# A helical minibinder against a Nocardia MerR regulator

The target, a MerR family transcriptional regulator from Nocardia xishanensis, has this sequence: MLEVNSRPAPEPDRSDFQTGLSIAEAARRTGVSVHTLRYYERAGLVVSAVGRTAAGRRRYQQLDLDWITICTKLRATGMPIRTIRRFAELISAGDGNEQERLALLEAHRADVTAKLTETQKNLELIDHKIDVYRSWLATGDASQLWAPRREAEAR

The starting design, a minibinder of 64 residues, has this one: GSKDILANFFAAYRAYKIGRYLVDRGIATPAEAQELFQAARNGESPEELRRLLREIIRAWRARQ

Here is the predicted structure of the unmutated complex.
């Protein structure tokens, strides 16, 4: 199991209903790069109307950090960005579309299951090739050690 | 696991929107809204979340 060092923010936020974190602070908290966070924003993966400073800079709340963590985990399962975006859209639209949310997850489960099946077939192929090599090493070498010298050696 | 995080996220999302609404209108303090949000994040029951909300409203009325 991967252990993650817990690091406190330099200035702990007292409330999620006050000023949020900068993009750099959000990156540190979630373990993703600032580049990745900007990509998430451009790809439409945001689920909340996160406040912006007067300069237009995005401020991140704990809710946003939780969602970023979820997006990162979903990407690690191979979920297409288009599907994650649709999921975020459904959440932002509010209650009442839970069946559509479930359908997206069920479709992705089917995709992952198909990939698992394909990977298992590839593993079986490799296991078979390994078995062939092990058998050759066990019998070929032993045969040479105890077999009489063949007349195929050029004289 | 992932299921717990996602399930709690939906409740936390709703609690955050409610808390933001109440703080913006002066009905809840930021601390009260934070408590509601964290309760949802931690997976507390809908009954507990409703109880916290009722306490917020009661405290607000007492300040009027």
């Amino acid at each position: 199991m991967l252990e993650v060092n817990s690091r406190p923010a330099p200035e702990p936020d007292r409330s999620d209903f006050q000023t949020g974190l900068s993009i750099a602070e959000a990156a540190r908290r979630t373990g993703v790069s600032v580049h990745t966070l900007r990509y998430y924003e451009r790809a439409g993966l945001v689920v909340s109307a996160v406040g912006r400073t007067a300069a237009g800079r995005r401020r991140y709340q704990q809710l946003d950090l939780d969602w970023i963590t979820i997006c990162t985990k979903l990407r690690a399962t191979g979920m297409p960005i288009r599907t994650i975006r649709r999921f975020a859209e459904l959440i932002s639209a509010g209650d009442g579309n839970e069946q559509e949310r479930l359908a997206l997850l069920e479709a992705h489960r089917a995709d992952v299951t198909a990939k698992l099946t394909e990977t298992q077939k590839n593993l079986e192929l490799i296991d078979h090739k390994i078995d062939v090599y092990r058998s050759w090493l066990a019998t070929g070498d032993a045969s040479q050690l105890w077999a009489p010298r063949r007349e195929a050696e050029a004289r | 696991g992932s299921k717990d995080i996602l399930a709690n996220f939906f409740a936390a999302y709703r609690a955050y929107k409610i808390g933001r609404y109440l703080v913006d209108r002066g009905i809840a303090t930021p601390a009260e809204a934070q408590e509601l949000f964290q309760a949802a994040r931690n997976g507390e029951s809908p009954e507990e979340l409703r109880r916290l909300l009722r306490e917020i409203i009661r405290a607000w009325r007492a300040r009027q």

On the target, Leu63, Trp67, Ile70 and Ile91, all in helices, form a hydrophobic patch with Val47 from a loop. Asp66 and Asp95 supply negative charge, and a loop near the N terminus presents Asp16 and Phe17. The binder's first helix covers the patch, and both its first and second helices reach that loop.

All structures here are computed, as is every judgment that a change strengthens, weakens or preserves binding. Each trial changes the best binder so far, called the parent sequence.

## Around the target's Phe17 and Leu63

Trial 1 makes Ala12Lys, Tyr16Asp and Phe37Tyr. In the starting design, Ala12 grazes the target's Leu63, Tyr16 rests on its Phe17 and Leu63, and Phe37 meets its Asp16, Gln62 and Leu63. Where these changes are made, predicted affinity slips. The binder shifts, and its Lys12 pairs with the target's Asp66 while its Arg41 loses that partner. Position 16 no longer reaches the target's Phe17, and Tyr37 moves to the target's Arg14. Replacing a ring with a carboxylate beside hydrophobic residues is plausibly part of the cost.

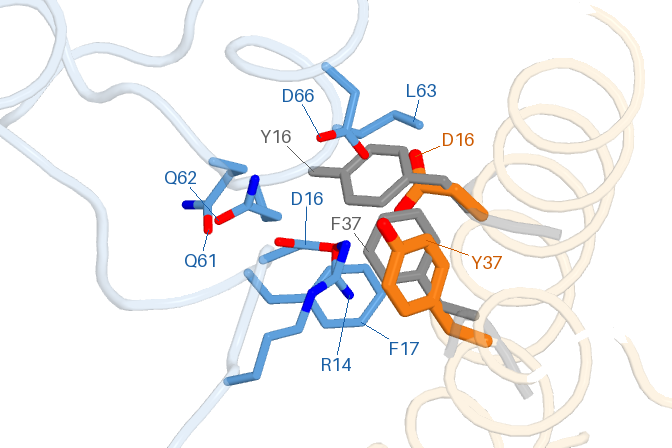
Tyr16Asp and Phe37Tyr near the target's Phe17, Leu63 and Asp66, with old side chains gray, new ones orange and target residues blue. The close-ups each come from a single predicted structure, whose polar contacts are dashed; the discussion ignores those that don't recur across predictions.

Trial 2 tries Arg20Gly, Ala33Val and Arg41Val. Arg20 and Ala33 both touch the target's Phe17, and Arg41 forms a salt bridge with its Asp66. The variant is predicted to be strongly affinity-lowering. No reliable bound structure emerges, so I can only suggest causes: a lost charge pair, a helix loosened by glycine, or crowding at position 33.

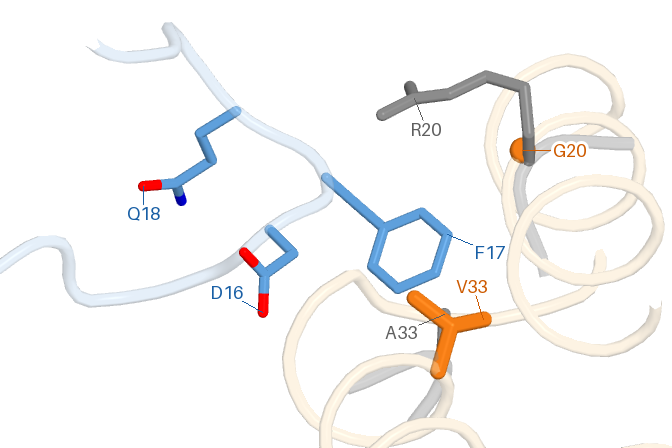
Arg20Gly and Ala33Val, laid onto the parent's pose, near the target's Asp16, Phe17 and Gln18.

Trial 3 combines Tyr16Trp, Gln34Ile and Phe37Tyr. Tyr16 and Phe37 share the target's Leu63, while Gln34 hydrogen-bonds to the backbone of its Asp16. The predicted effect on binding is neutral, and the parent sequence stays. In a shifted pose, Trp16 keeps tyrosine's partners and adds the target's Gln61, Ile34 leans on its Phe17, and Tyr37 hydrogen-bonds to its Asp66. These gains may offset the lost backbone bond.

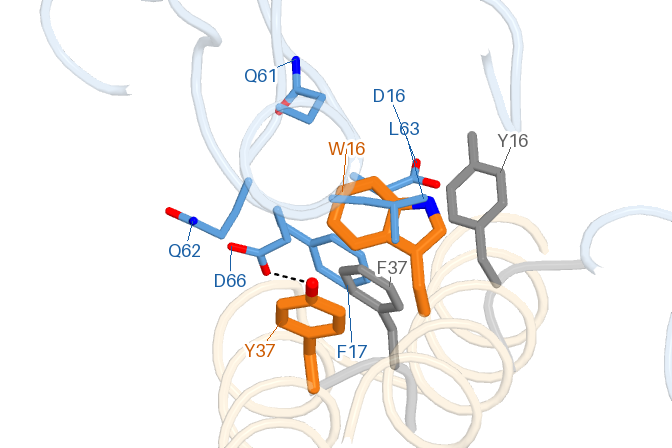
Tyr16Trp and Phe37Tyr beside the target's Phe17, Gln61, Leu63 and Asp66.

Trial 4 introduces Phe10Ser, Phe37Leu and Gln38Glu. Phe10 lies against the target's Ile91, Phe37 sits by its Gln62 and Leu63, and Gln38 has no lasting partner. Computed affinity increases, and this variant becomes the parent sequence. Ser10 hydrogen-bonds to the target's Arg101, Leu37 settles against its Asp16 and Phe17, and Glu38 meets its Arg14, though close to the like charge of its Asp16. The new polar contacts may help, but no single change can be credited.

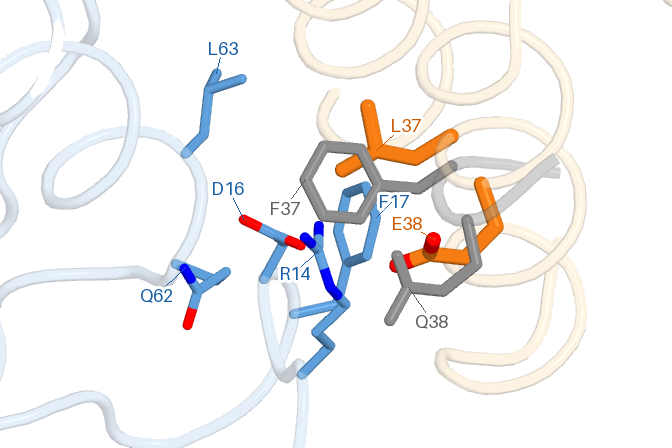
Phe37Leu and Gln38Glu near the target's Arg14, Asp16 and Phe17.

## The hydrophobic patch and its rim

Trial 5 makes Leu6Phe alone, early in the first helix, where leucine touches the target's Ile70 and Phe87. With this change, predicted affinity climbs, and Phe6 is carried forward. The ring keeps both contacts and reaches the target's Leu74, probably filling hydrophobic space that leucine leaves open. Elsewhere, the binder's Glu35 gains a salt bridge with the target's Arg7.

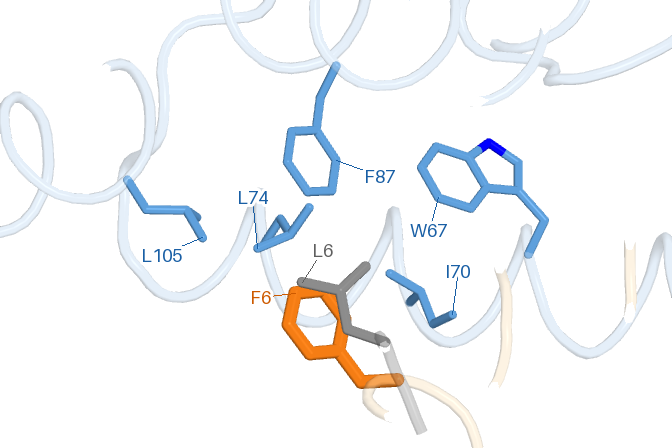
Leu6Phe among the target's Ile70, Leu74 and Phe87.

Trial 6 tests Leu37Tyr, replacing the leucine beside the target's Asp16 and Phe17. The variant is predicted to be affinity-preserving and is not adopted. Tyr37 meets the target's Gln62 and Leu63 and hydrogen-bonds to its Asp66, but the pose shifts and the binder's Arg20 loses a bond to the backbone of the target's Asp16. It looks like an even exchange.

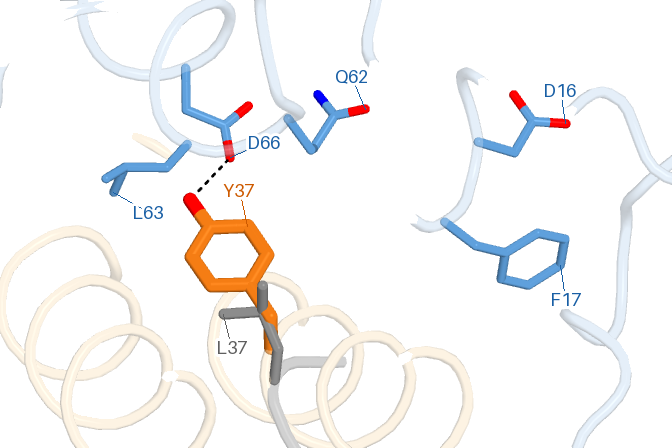
Leu37Tyr with the target's Asp16, Phe17, Gln62, Leu63 and Asp66.

Trial 7 brings Ala12Gly, Glu35Gly and Arg41Gln. Ala12 skims the target's Leu63, Glu35 pairs with its Arg7, and Arg41 now bridges its Asp16 and Asp66. The modelled effect on binding is a large reduction, with no dependable placement of the binder. Removing the salt bridges and putting glycine into two helices could both contribute.

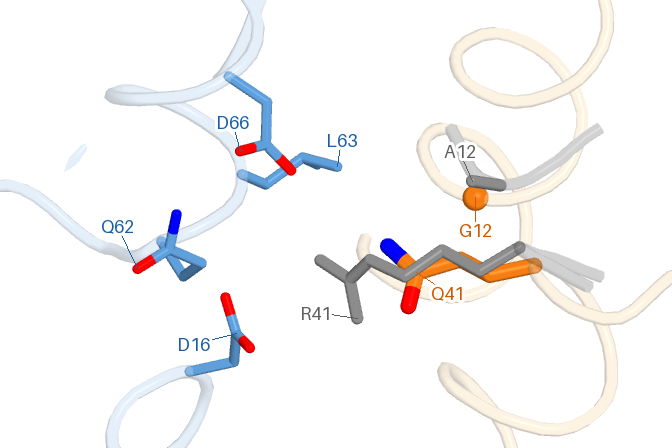
Arg41Gln and Ala12Gly near the target's Asp16, Gln62, Leu63 and Asp66.

## The second helix and the target's acidic residues

Trial 8 makes Leu36Tyr, Leu37Tyr and, in the third helix, Glu48Tyr. Only Leu37 is in steady contact, with the target's Asp16 and Phe17. Predicted affinity matches that of the parent sequence, which is retained. Tyr37 again finds the target's Asp66 in a shifted pose, while the other tyrosines stay clear of the interface, which probably explains the resemblance to trial 6.

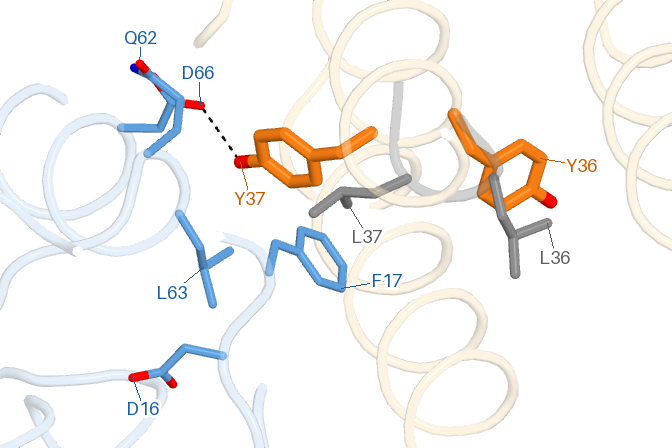
Leu37Tyr and Leu36Tyr, with the target's Phe17, Gln62, Leu63 and Asp66.

Trial 9 isolates Gln34His. The glutamine lies along the target's Ser15, Asp16 and Phe17, bonding to both the side chain and backbone of that aspartate. Where this change is made, computed affinity falls. His34 keeps only the contact with the target's Ser15, so in this setting the stiffer ring seems unable to reproduce glutamine's hydrogen bonds.

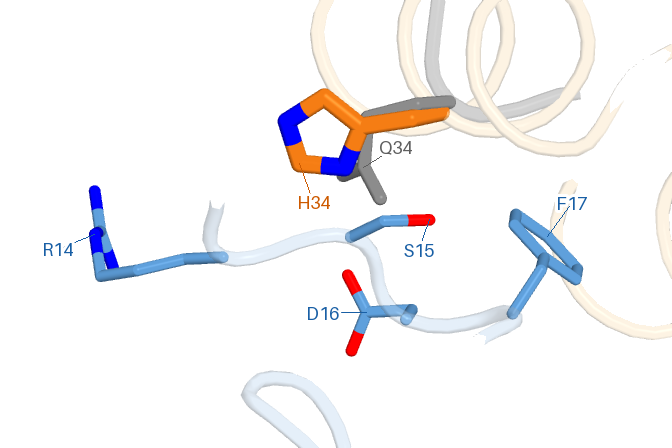
Gln34His beside the target's Ser15, Asp16 and Phe17.

Trial 10 combines Arg14Lys, Tyr16Leu and Pro30Ala. The binder's Arg14 pairs with the target's Asp95, Tyr16 touches its Asp16, Phe17 and Leu63, and Pro30 brushes its Phe17 and Gln18. The variant is predicted to lower affinity sharply. Lys14 finds no steady partner, although Leu16 and Ala30 keep some contact. The binder shifts, its Phe9 leaving the target's Val47 and its Tyr13 leaving the target's Ile91 and Ser92. That disturbance of the central patch is a likely cause.

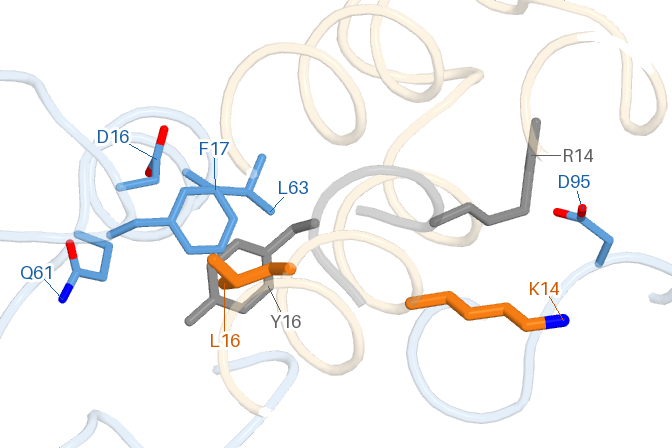
Tyr16Leu and Arg14Lys, with the target's Phe17, Leu63 and Asp95.

Trial 11 takes Leu36Tyr alone, at a position with no regular target contact. The predicted effect on binding is neutral, and the leucine is kept. Tyr36 also fails to engage the target, consistent with a position outside the interface.

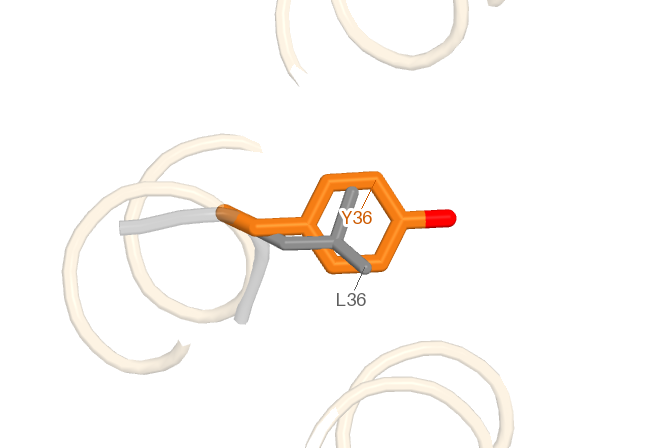
Leu36Tyr, with no target residue near enough to draw.

## The central aromatics and their neighbours

Trial 12 makes Phe9Tyr in the middle of the patch, where the ring meets the target's Val47, Leu63, Asp66, Trp67, Ile70 and Ile91. Modelled affinity is level with the parent sequence, so Phe9 stays. Tyrosine keeps the same partners, suggesting that the ring does the work and the hydroxyl is merely tolerated.

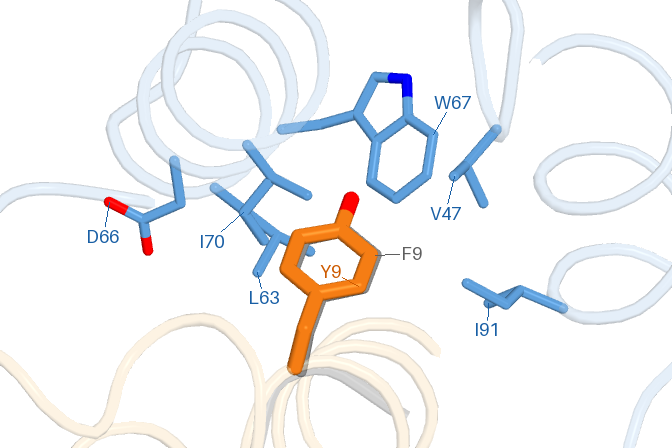
Phe9Tyr among the target's Val47, Leu63, Trp67, Ile70 and Ile91.

Trial 13 joins Arg14His, Gln34His and Leu37Tyr. The binder's Arg14 pairs with the target's Asp95, while Gln34 and Leu37 both lie against its Asp16 and Phe17. With these changes, predicted affinity climbs, and all three enter the parent sequence. Each new residue hydrogen-bonds to a target aspartate: His14 to Asp95, His34 to Asp16 and Tyr37 to Asp66. His34 and Tyr37 also touch the target's Phe17.

Alone, His34 is predicted to hurt and Tyr37 to be neutral. They sit about a helical turn apart and may help position each other, although His14, never tested alone, could also account for the gain.

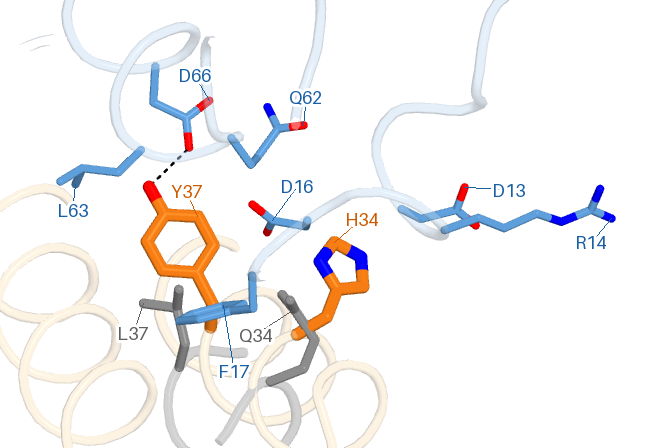
Gln34His and Leu37Tyr near the target's Asp16, Phe17, Leu63 and Asp66.

Trial 14 tries Phe9Asp, Tyr13Phe and Tyr37Phe. Phe9 fills the patch, Tyr13 covers the target's Val47, Leu63, Ile91 and Ser92, and Tyr37 bonds to its Asp66. The variant is computed to be severely affinity-lowering, and no credible complex forms. I suspect Asp9 most, since it would bury a charge among hydrophobic residues and beside a target aspartate, but two hydroxyls disappear as well.

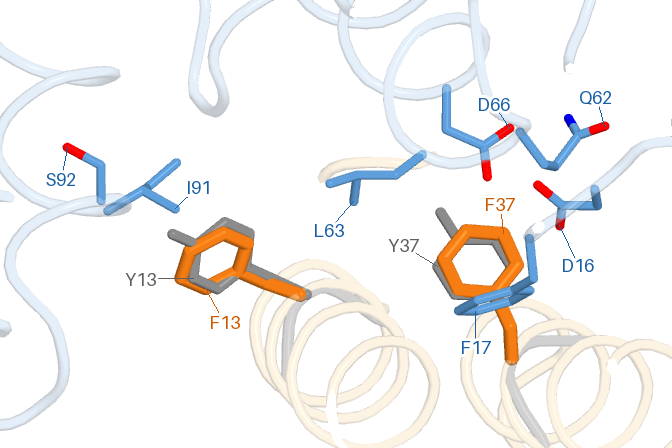
Tyr37Phe and Tyr13Phe, laid onto the parent's pose, with the target's Leu63, Asp66, Ile91 and Ser92.

## Contacts flanking the central patch

Trial 15 makes Arg20Ile, Ala33Val and Arg41Met. Arg20 and Ala33 touch the target's Phe17, and Arg41 pairs with its Asp66. The predicted effect on binding is a steep reduction. The pose shifts, Ile20 and Val33 lose the target, and Met41 touches the aspartate without complementing its charge. The binder's Tyr16 and His34 also lose interactions with the target's N-terminal loop, so both the loop contacts and the salt bridge may matter.

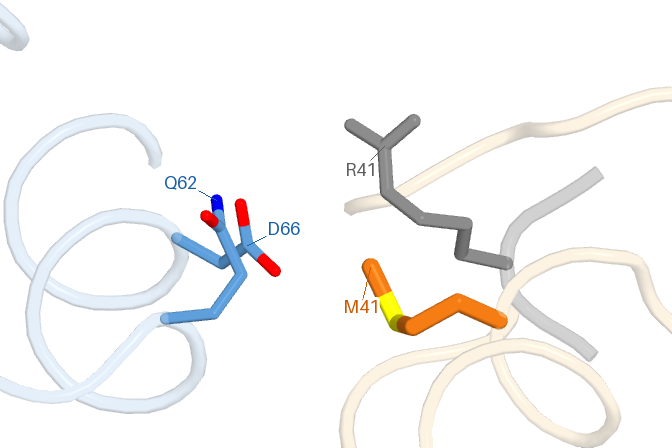
Arg41Met beside the target's Gln62 and Asp66.

Trial 16 introduces Phe6Tyr, Val23Leu and Ala33Ser. Phe6 lies on the target's Ile70 and Leu74, while Val23 and Ala33 border its Phe17. Predicted affinity drops far below that of the parent sequence. Leu23 and Ser33 keep their partner, but Tyr6 loses the target's Leu74, the contact gained in trial 5. A hydroxyl may suit that hydrophobic corner poorly, though the contacts do not fully explain so large a fall.

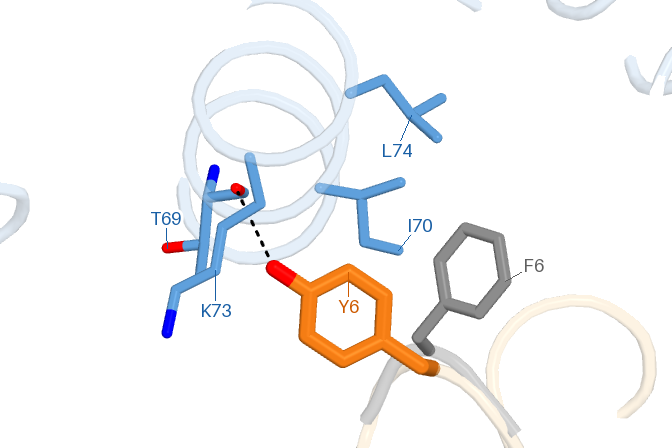
Phe6Tyr near the target's Ile70, Lys73 and Leu74.

Trial 17 isolates Tyr37Phe. The tyrosine touches the target's Phe17, Gln62 and Leu63 and hydrogen-bonds to its Asp66. Where this change is made, modelled affinity slips. Phe37 keeps the target's Gln62 and Leu63 and meets its Asp16, but loses its Phe17 and Asp66. The hydroxyl seems to anchor the ring usefully in this parent, although tyrosine offered no predicted advantage over leucine in trial 6.

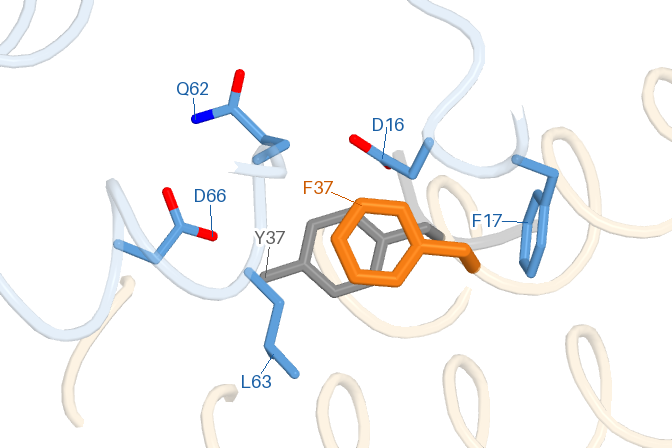
Tyr37Phe with the target's Asp16, Phe17, Gln62, Leu63 and Asp66.

Trial 18 combines Tyr13Phe, Tyr16Trp and Arg20Gln. Tyr13 sits on the patch, Tyr16 meets the target's Phe17, Gln61 and Leu63, and Arg20 also touches its Phe17. The variant is predicted to be affinity-lowering. Phe13 keeps tyrosine's contacts, but Trp16 retains only the target's Leu63 and Gln20 disengages. The binder's Val23 and Ala33 also leave the target's Phe17. Since trial 3 accommodates tryptophan, the likely problem is this combination's looser hold on the loop.

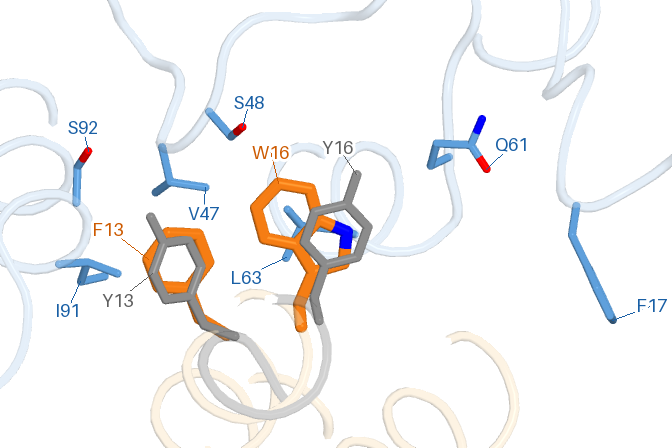
Tyr13Phe and Tyr16Trp near the target's Phe17, Val47, Leu63 and Ile91.

Trial 19 makes Ser10Pro, His34Gln and Tyr37Phe. Ser10 now only grazes the target's Arg101, while His34 and Tyr37 bond to its Asp16 and Asp66, respectively. The computed effect on binding is a reduction. Pro10 touches the target's Ile91, Gln34 bonds to its Gln18 instead, and Phe37 cannot bond to its Asp66. Trial 17 suggests that the missing hydroxyl contributes, and proline may also strain the first helix.

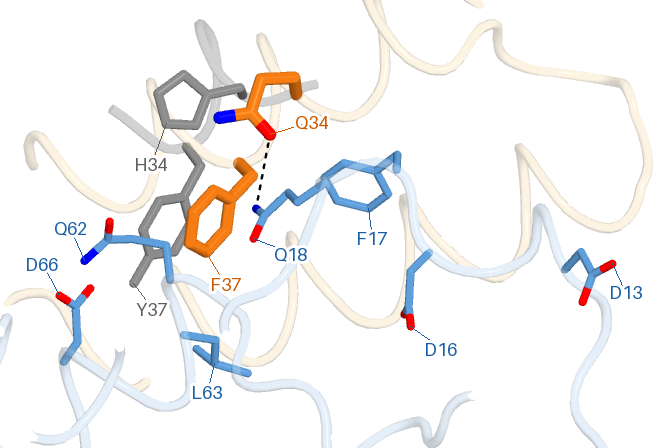
Tyr37Phe and His34Gln beside the target's Asp16, Phe17, Gln18 and Asp66.

## What the target asks of a binder

The best design overall comes from trial 13: GSKDIFANFSAAYHAYKIGRYLVDRGIATPAEAHELYEAARNGESPEELRRLLREIIRAWRARQ

It differs from the start by Leu6Phe, Phe10Ser, Arg14His, Gln34His, Phe37Tyr and Gln38Glu. It is predicted to bind far better, and its interface is modelled with confidence.

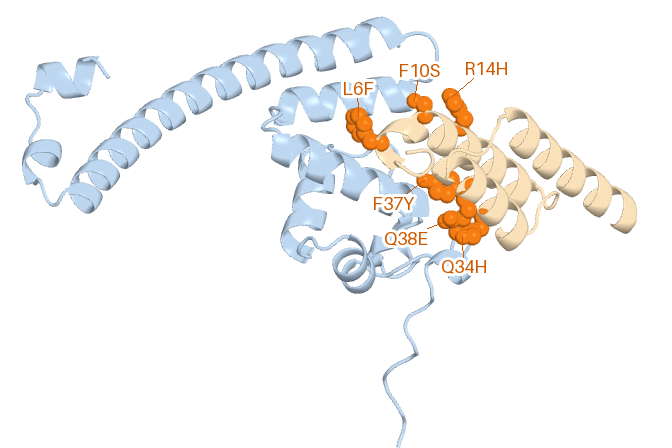
The final complex, with the target pale blue, the binder pale orange and side chains that differ from the start as orange spheres.

The predictions favor a hydrophobic face on the binder's first helix, with Ile5 and Phe6 over the target's Ile70 and aromatic rings at positions 9 and 13 on the central patch. Phenylalanine beats leucine at position 6, while either phenylalanine or tyrosine serves at 9. They also favor enclosing the target's Phe17 with the binder's Tyr16, Arg20, Val23, Pro30 and Ala33, although evidence for these comes only from contacts and combined changes.

Around that core, the models prefer hydrogen-bond donors and positive charge facing the target's aspartates: His14 for Asp95, His34 for Asp16, and Tyr37 and Arg41 for Asp66. His14, His34 and Tyr37 are best adopted as a set.

The predictions argue against aspartate at binder positions 9 or 16, glycine within the contacting helices, larger residues at 33 and uncharged replacements for Arg41, though each appears only alongside other changes. Tyrosine at positions 36 and 48, away from the interface, brings no predicted benefit.